Client: Which surface of the target does this antibody Fv cover?

Consultant: The target is an HPr domain-containing protein from unclassified Candidatus Omnitrophota, possibly just one domain of it. The Fv covers a largely hydrophobic helical patch and its polar rim of loops and strands. All structures and changes in binding here are computed, not measured.

Client: The target sequence is MPIIKKKMIVKNKQGLHARPAAVFVQIANKFDARITVSCGKEQVNGKSIMGILMLGAEKESSIVIETDGEDAQLAMAELEKIVTKEEGL

The starting design is VH: QVHLVQSGAEVKEPGSSVTVSCKASGGSIRKDIFSWVRQAPGQGLEWMGGILPAVGTVTSAQRFQGRVTFTADESTTTVYMDLSSLRSDDTAVYYCARQGVETTKKGGKKVHELKQSWGQGTLVTVSS VL: EIVMTQSPATLSLSSGERATLSCRASRSGNDPVAWYQQKPGQAPRLLIYDNSKRITGFSARFAGSGSGTEFTLTISSLQSEDSAIYYCQQEVGLIKYTFGQGTKVEIK

Predicted starting complex, target first:
Amino acid sequence: MPIIKKKMIVKNKQGLHARPAAVFVQIANKFDARITVSCGKEQVNGKSIMGILMLGAEKESSIVIETDGEDAQLAMAELEKIVTKEEGL
Amino acid sequence: QVHLVQSGAEVKEPGSSVTVSCKASGGSIRKDIFSWVRQAPGQGLEWMGGILPAVGTVTSAQRFQGRVTFTADESTTTVYMDLSSLRSDDTAVYYCARQGVETTKKGGKKVHELKQSWGQGTLVTVSS
Amino acid sequence: EIVMTQSPATLSLSSGERATLSCRASRSGNDPVAWYQQKPGQAPRLLIYDNSKRITGFSARFAGSGSGTEFTLTISSLQSEDSAIYYCQQEVGLIKYTFGQGTKVEIK
Repeated sequence: MPIIKKKMIVKNKQGLHARPAAVFVQIANKFDARITVSCGKEQVNGKSIMGILMLGAEKESSIVIETDGEDAQLAMAELEKIVTKEEGL
Repeated sequence: QVHLVQSGAEVKEPGSSVTVSCKASGGSIRKDIFSWVRQAPGQGLEWMGGILPAVGTVTSAQRFQGRVTFTADESTTTVYMDLSSLRSDDTAVYYCARQGVETTKKGGKKVHELKQSWGQGTLVTVSS
Repeated sequence: EIVMTQSPATLSLSSGERATLSCRASRSGNDPVAWYQQKPGQAPRLLIYDNSKRITGFSARFAGSGSGTEFTLTISSLQSEDSAIYYCQQEVGLIKYTFGQGTKVEIK
């Protein structure tokens, strides 16, 4: 059972706020994997809209995503697209 | 600090509709999540649905699909719940709730704080 | 459908005792749990979110824990102002929630 942990820089121009946050959470909820997102000292459940909004990750912030479960690799790939795409999807 | 004021109590006939309004103070509602929760007399809390205005996302519990509509008016900072085809078991107090994130600075650093507020509740009575 | 089942229905304790409230989810979806406090005649108040994160303004006597399908709210030293009904809630999708049926906490 793979556990994947990846550090990345938020490139979305809105950061992980409002629309990108909603898209992130919607995508995360499609996967069975446990999804954890960290920014600085804050760690939140990636399937929680309030969690992601509380993280408050701005553009150019460093975050760590952890995915754990059978679909963890696919989850990571899809979530990374949301975070690192300069235009919101 | 954030204050939600709901419209007043209503007495409705079976088969009719009701609209409950929820006016927010404290600026824009665009980035906040609004939920509607009802509580029948002597019963527990029941989540009905919610809206995130900035995205236009609207969700409702399956039990209410086809009967409930949630909308937001950003210019008046007001959200609405419309419930149709009322029955006696729709008699309840209807609450709106707002969840948002307030960002402040403490010691020169950004601090994110979850803010939640609830309206005072609106009693809707459906006569039998 | 996810069902949140709370136990006990009523917890009657003396002041200063430790209260333990249980909440069980019908499936393990790695979905976060929140806890709400509701006093008579008042709207509910958010107490705990994301399983264990306490809202500012609530005493450190309140602690949330759990994962998978089992979740717990603990009040380490029960005080008279803690008399209320406590609801667990699970976030089960984007802006999609479900409440447990509640546990009433009473002070003898």

Consultant: Numbering is sequential along each chain. Binder residues carry HC or LC, for heavy or light chain; unmarked residues are the target's.

Client: Is the LC G29R variant a predicted improvement or a regression in binding?

Consultant: An improvement. LC Gly29, in CDR-L1, offers only a backbone hydrogen bond to Lys47. Arginine keeps it, adds a salt bridge to Asp32 and hydrogen-bonds to the backbones of Asn29 and Phe31. These gains probably outweigh the nearby positive charge of Lys47. The substitution is carried forward.

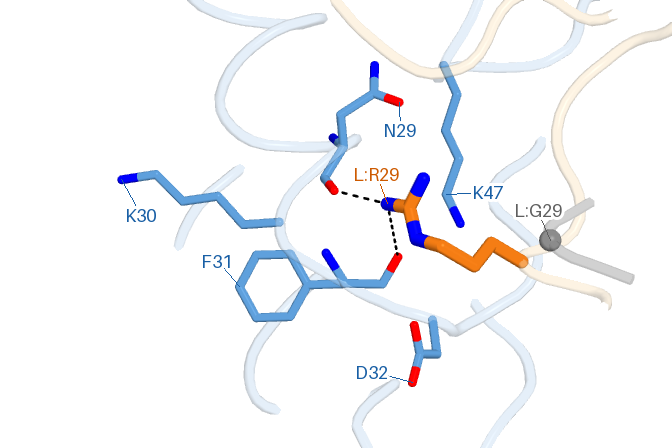
LC G29R near Asn29, Phe31, Asp32 and Lys47, with the old side chain gray, the new one orange and target residues blue. Each close-up shows one of several predicted models, with close polar atoms joined by dashes; the description keeps to bonds found in a majority of the models.

Client: Would ordering LC V92I give me a better predicted binder?

Consultant: No, an equivalent one. Valine and isoleucine at this CDR-L3 position both only graze Asn29, so the extra carbon seems to have little to touch.

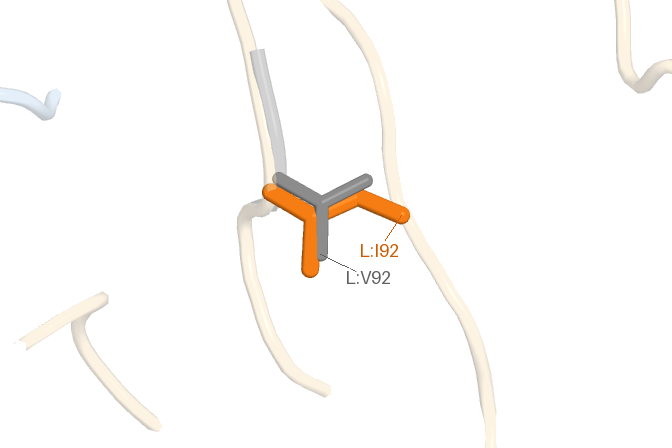
LC V92I, with no target residue close enough to draw.

Client: Is HC V101I expected to hold onto the target as well as the running best?

Consultant: Yes, just as well. HC Val101 in CDR-H3 rests against Leu53 and Met54. Isoleucine also reaches Met50, and LC Arg27 gains a salt bridge to Asp32, but neither brings a clear benefit. Valine stays.

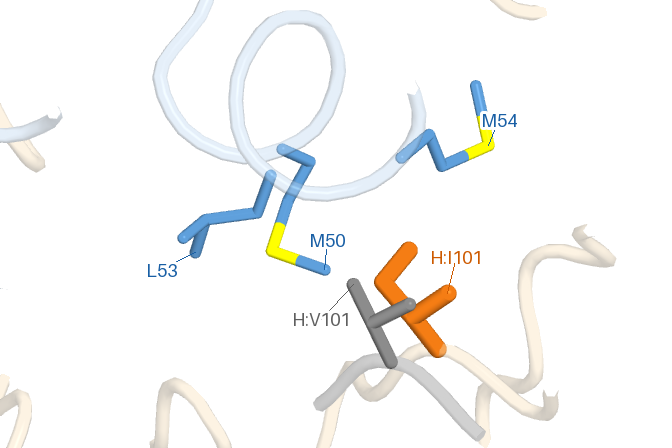
HC V101I beside Met50, Leu53 and Met54.

Client: Is HC Q99F a predicted improvement or a regression?

Consultant: An improvement. Both side chains at this CDR-H3 position meet Met50, but an aromatic ring plausibly suits methionine's sulfur and nonpolar surface better than an amide does. Elsewhere, LC Asp50 settles against Asn45 and LC Lys53 against Val44, while LC Arg29 is no longer close to the charge of Lys47. This becomes the running best.

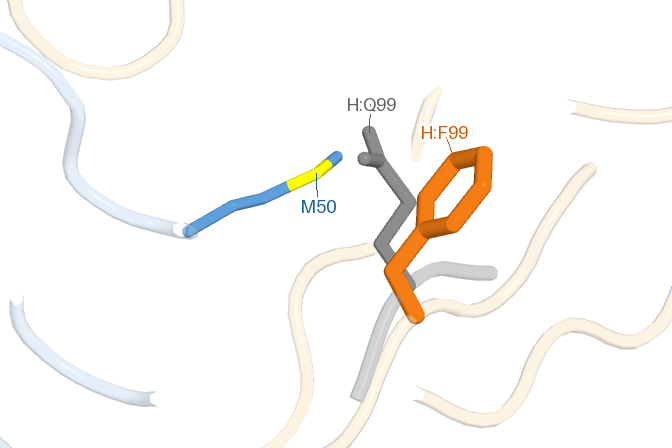
HC Q99F against Met50.

Client: Would ordering LC L94A give me a better binder, by prediction?

Consultant: No, a worse one. LC Leu94 in CDR-L3 nestles among Ala22, Val25, Gln26 and Ile49, whereas alanine merely brushes Asn29. LC Glu91 also loses its hydrogen bond to the Ile49 backbone. New contacts elsewhere apparently cannot make up for the lost hydrophobic packing.

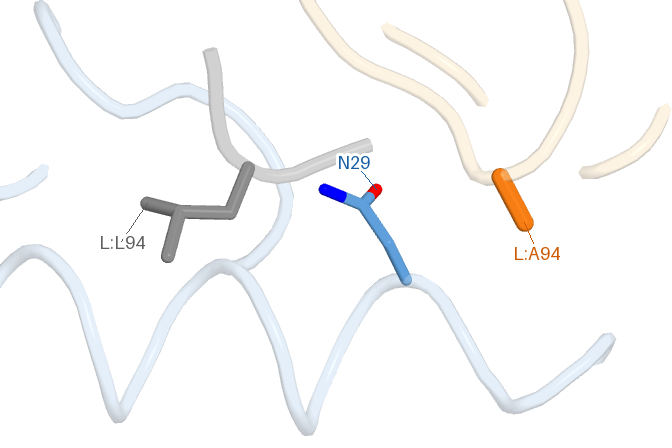
LC L94A near Asn29, with the old binder laid onto the new pose.

Client: With HC Phe99 in place, is LC V92I expected to hold on as well?

Consultant: Yes, just as well. Either side chain again makes only glancing contact with Asn29, so valine remains.

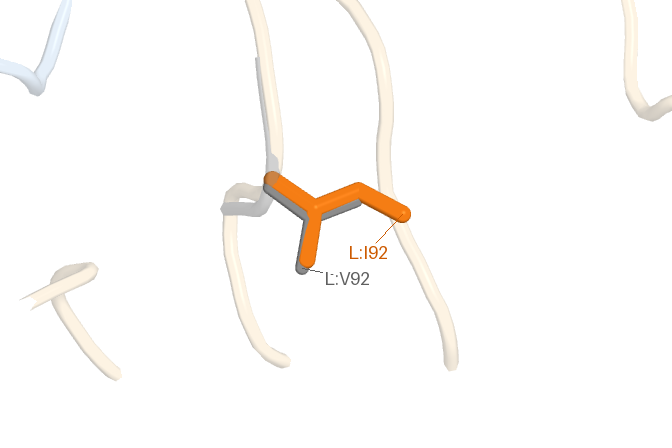
LC V92I, with no target residue near enough to show.

Client: Is HC F99L a predicted improvement or a regression?

Consultant: A regression. Leucine still touches Met50, but HC Val55 loses Ala22 and LC Arg29 again lies near Lys47. Since phenylalanine outperforms both glutamine and leucine, I infer that the ring's size or flat face matters beyond simple hydrophobicity.

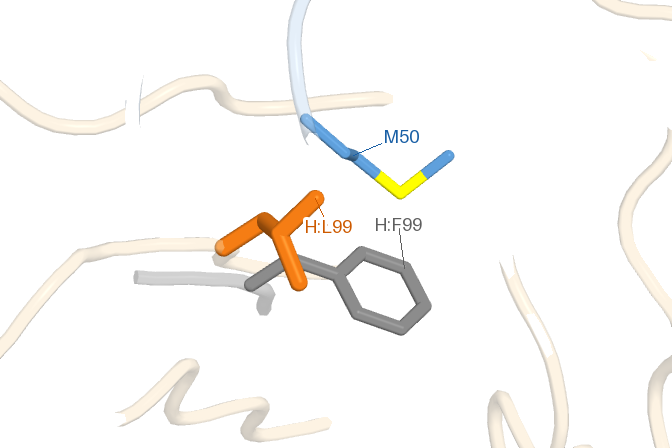
HC F99L beside Met50.

Client: Would ordering LC R29D give me a better predicted binder?

Consultant: No, a far worse one. The backbone bond to Lys47 survives, but the bonds to Asn29 and Phe31 vanish, and the salt bridge to Asp32 gives way to two neighboring negative charges. LC Glu91 loses its bond to Ile49, and LC Leu94 leaves Val25. Together with the glycine result, this suggests the site favors positive charge.

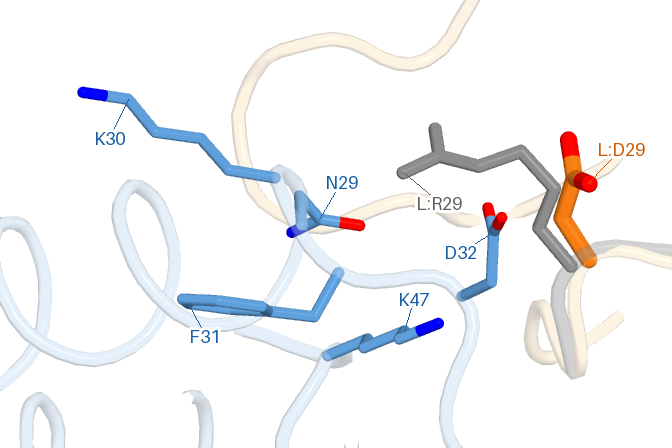
LC R29D near Asn29, Phe31, Asp32 and Lys47.

Client: Does HC L114E hold on as well in the model?

Consultant: Yes, about as well. Glutamate at this CDR-H3 position lies against Met54 as leucine does, perhaps using its nonpolar stem. HC His112 loses Met54 while HC Phe99 picks it up, so the packing looks redistributed. Leucine is retained.

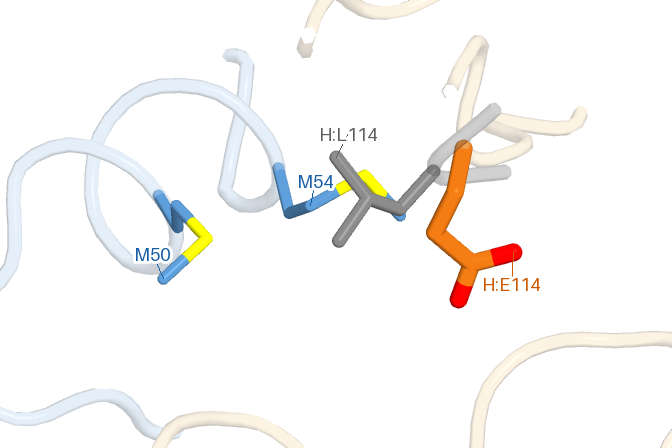
HC L114E near Met50 and Met54.

Client: Is LC P32Y a predicted improvement or a regression?

Consultant: A regression. LC Pro32 in CDR-L1 fits against Asn45, Lys47 and Ser48, and tyrosine drops the Lys47 contact. Although LC Asn30 now touches Lys47, it loses its bond to the Asp32 backbone. LC Arg29 loses both its salt bridge and its bond to Lys47. The bulky ring probably disturbs the loop's seating.

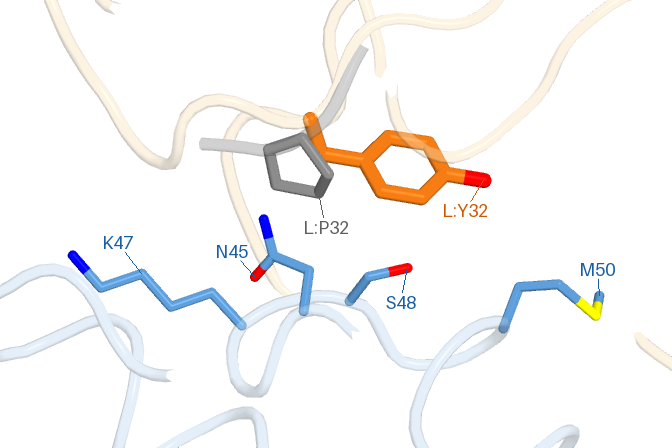
LC P32Y near Asn45, Lys47 and Ser48.

Client: Would ordering LC P32F give me a better binder, by prediction?

Consultant: No, a worse one. Phenylalanine likewise keeps Asn45 and Ser48 but misses Lys47, and the same two backbone bonds disappear. LC Asp31 gains a salt bridge to Arg34 without rescuing the variant. With both aromatics falling short, the likely cause is bulk or the loss of proline's rigidity, rather than tyrosine's hydroxyl.

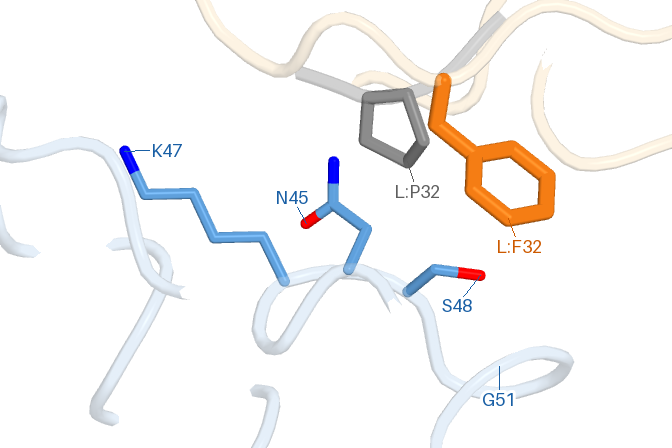
LC P32F near Asn45, Lys47 and Ser48.

Client: Is LC N30K expected to hold on as well?

Consultant: No, less well. Like asparagine, lysine at this CDR-L1 position bonds to the Asp32 backbone and Asn45 and lies against Arg34, so its own contacts don't explain the drop. The cost may arise in CDR-L3, where LC Leu94 loses Ala22 and Val25 and LC Glu91 stops packing against Ser48.

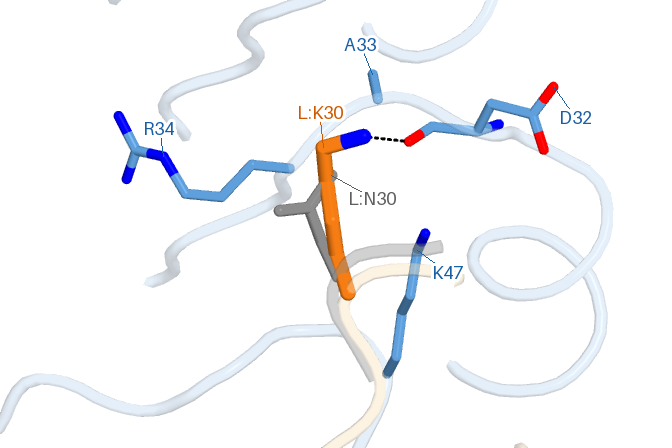
LC N30K near Asp32, Ala33, Arg34 and Lys47.

Client: Is HC H112Y a predicted improvement or a regression?

Consultant: Neither; it performs on par. Tyrosine keeps this CDR-H3 histidine's contacts with Met54 and Gly56 and adds a hydrogen bond to Glu58. Such a bond at the rim may gain little because water competes for it.

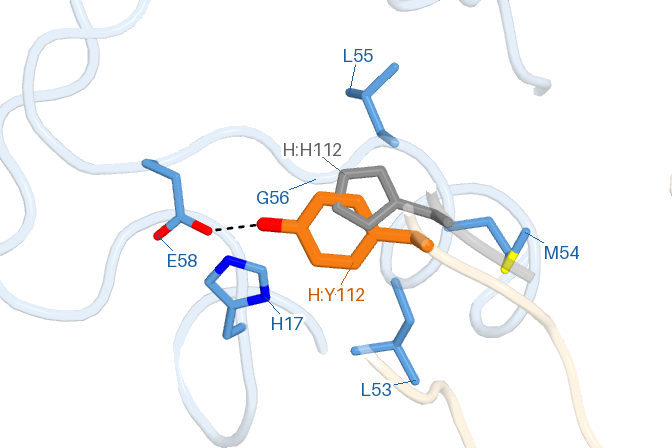
HC H112Y near Met54, Gly56 and Glu58.

Client: Would ordering LC Y49F give me a better predicted binder?

Consultant: No, an equivalent one. This framework position leans on Met54 with either ring, suggesting that the hydroxyl contributes little.

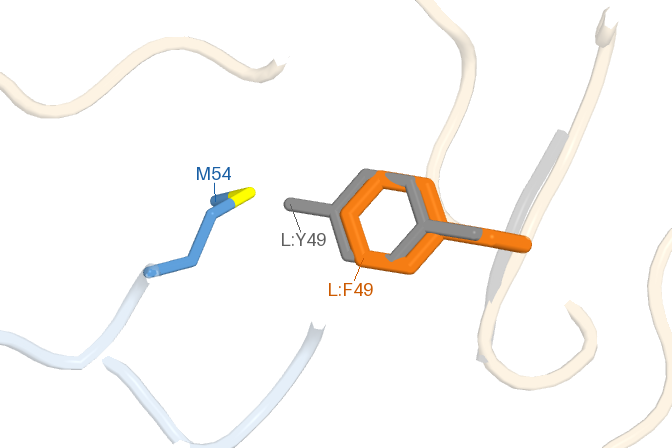
LC Y49F against Met54.

Client: Does HC H112K hold on as well in the model?

Consultant: Yes, just as well. Lysine keeps Met54 and trades the Gly56 contact for a hydrogen bond to the Leu55 backbone. Histidine, tyrosine and lysine all reach Met54, which may be enough here. Histidine stays.

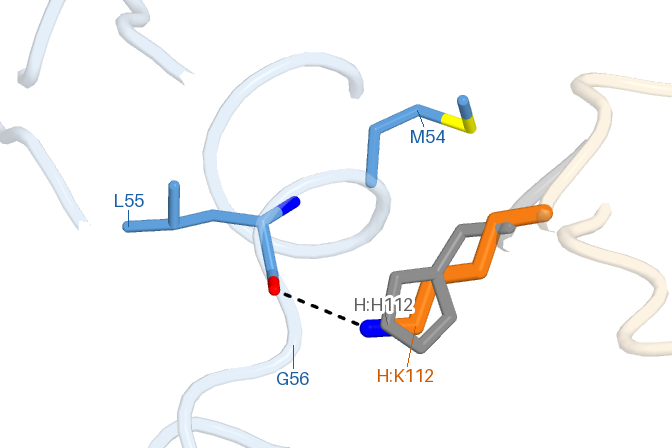
HC H112K near Met54, Leu55 and Gly56.

Client: Is HC L52W a predicted improvement or a regression?

Consultant: An improvement. HC Leu52 in CDR-H2 has no consistent target contact, whereas tryptophan spans Ala18, Ala22, Ile49 and Leu53. HC Ile33 also gains Met50, and HC Val55 gains Ala18. Covering this nonpolar surface with a broad ring probably outweighs the hydrogen bond lost between LC Glu91 and Ser48. This becomes the running best.

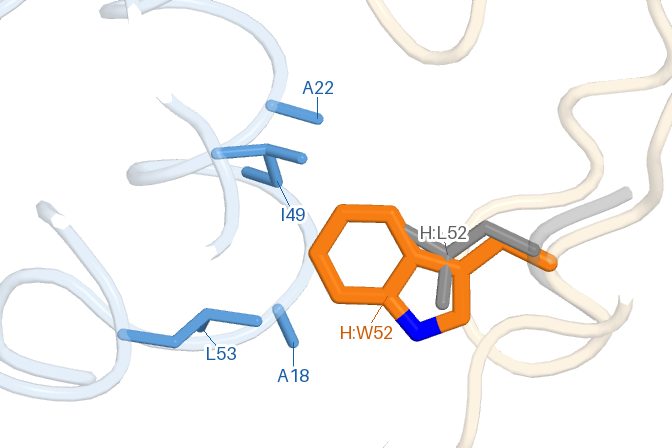
HC L52W among Ala18, Ala22, Ile49 and Leu53.

Client: Would ordering LC D31G give me a better binder, by prediction?

Consultant: No, an equivalent one. Both residues only skim the target near Asn45 and Lys47. The salt bridge to Asp32 passes from LC Arg29 to LC Arg27, and LC Arg29 gains a hydrogen bond to Asn29, so the CDR-L1 changes may offset one another. Aspartate remains.

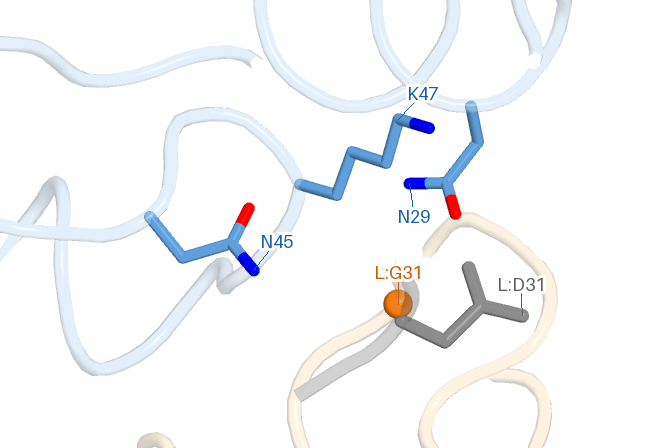
LC D31G near Asn29, Asn45 and Lys47.

Client: Is LC L94F expected to hold on as well?

Consultant: Yes, just as well. Phenylalanine meets Ala22, Val25, Gln26 and Ile49 as leucine does, though LC Glu91 loses contacts with Ser48 and Ile49. Given the alanine result, this site seems to need a sizable hydrophobic side chain, with no further reward for a ring.

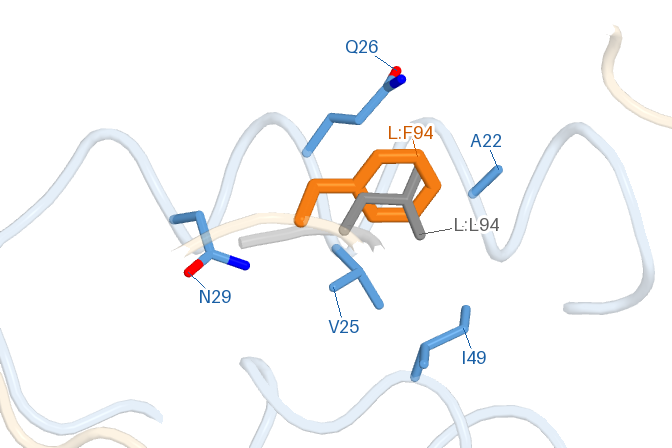
LC L94F among Ala22, Val25, Gln26 and Ile49.

Client: Which design is best overall?

Consultant: The one combining LC G29R with HC Q99F/L52W. It is predicted to bind far better than the start, with a confidently modelled interface.

Its sequence is VH: QVHLVQSGAEVKEPGSSVTVSCKASGGSIRKDIFSWVRQAPGQGLEWMGGIWPAVGTVTSAQRFQGRVTFTADESTTTVYMDLSSLRSDDTAVYYCARFGVETTKKGGKKVHELKQSWGQGTLVTVSS VL: EIVMTQSPATLSLSSGERATLSCRASRSRNDPVAWYQQKPGQAPRLLIYDNSKRITGFSARFAGSGSGTEFTLTISSLQSEDSAIYYCQQEVGLIKYTFGQGTKVEIK

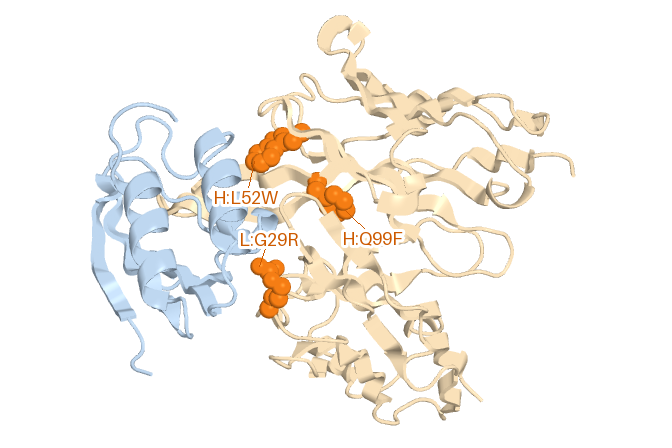
The final complex, with the target pale blue, the binder pale orange and side chains that differ from the start as orange spheres.

Client: What does this target want from a binder?

Consultant: The predictions favor broad hydrophobic cover of the helices: tryptophan at HC 52 over Ala18, Ala22, Ile49 and Leu53, phenylalanine at HC 99 on Met50, and leucine or phenylalanine at LC 94 by Val25. At the polar rim, they favor arginine at LC 29 facing Asp32, with LC Asn30 and LC Pro32 preserved. HC 101, 112 and 114 and LC 31, 49 and 92 tolerate the substitutions tried, without gain.

They disfavor aromatics at LC 32, lysine at LC 30, alanine at LC 94, leucine in place of HC Phe99 and, most strongly, a negative charge at LC 29.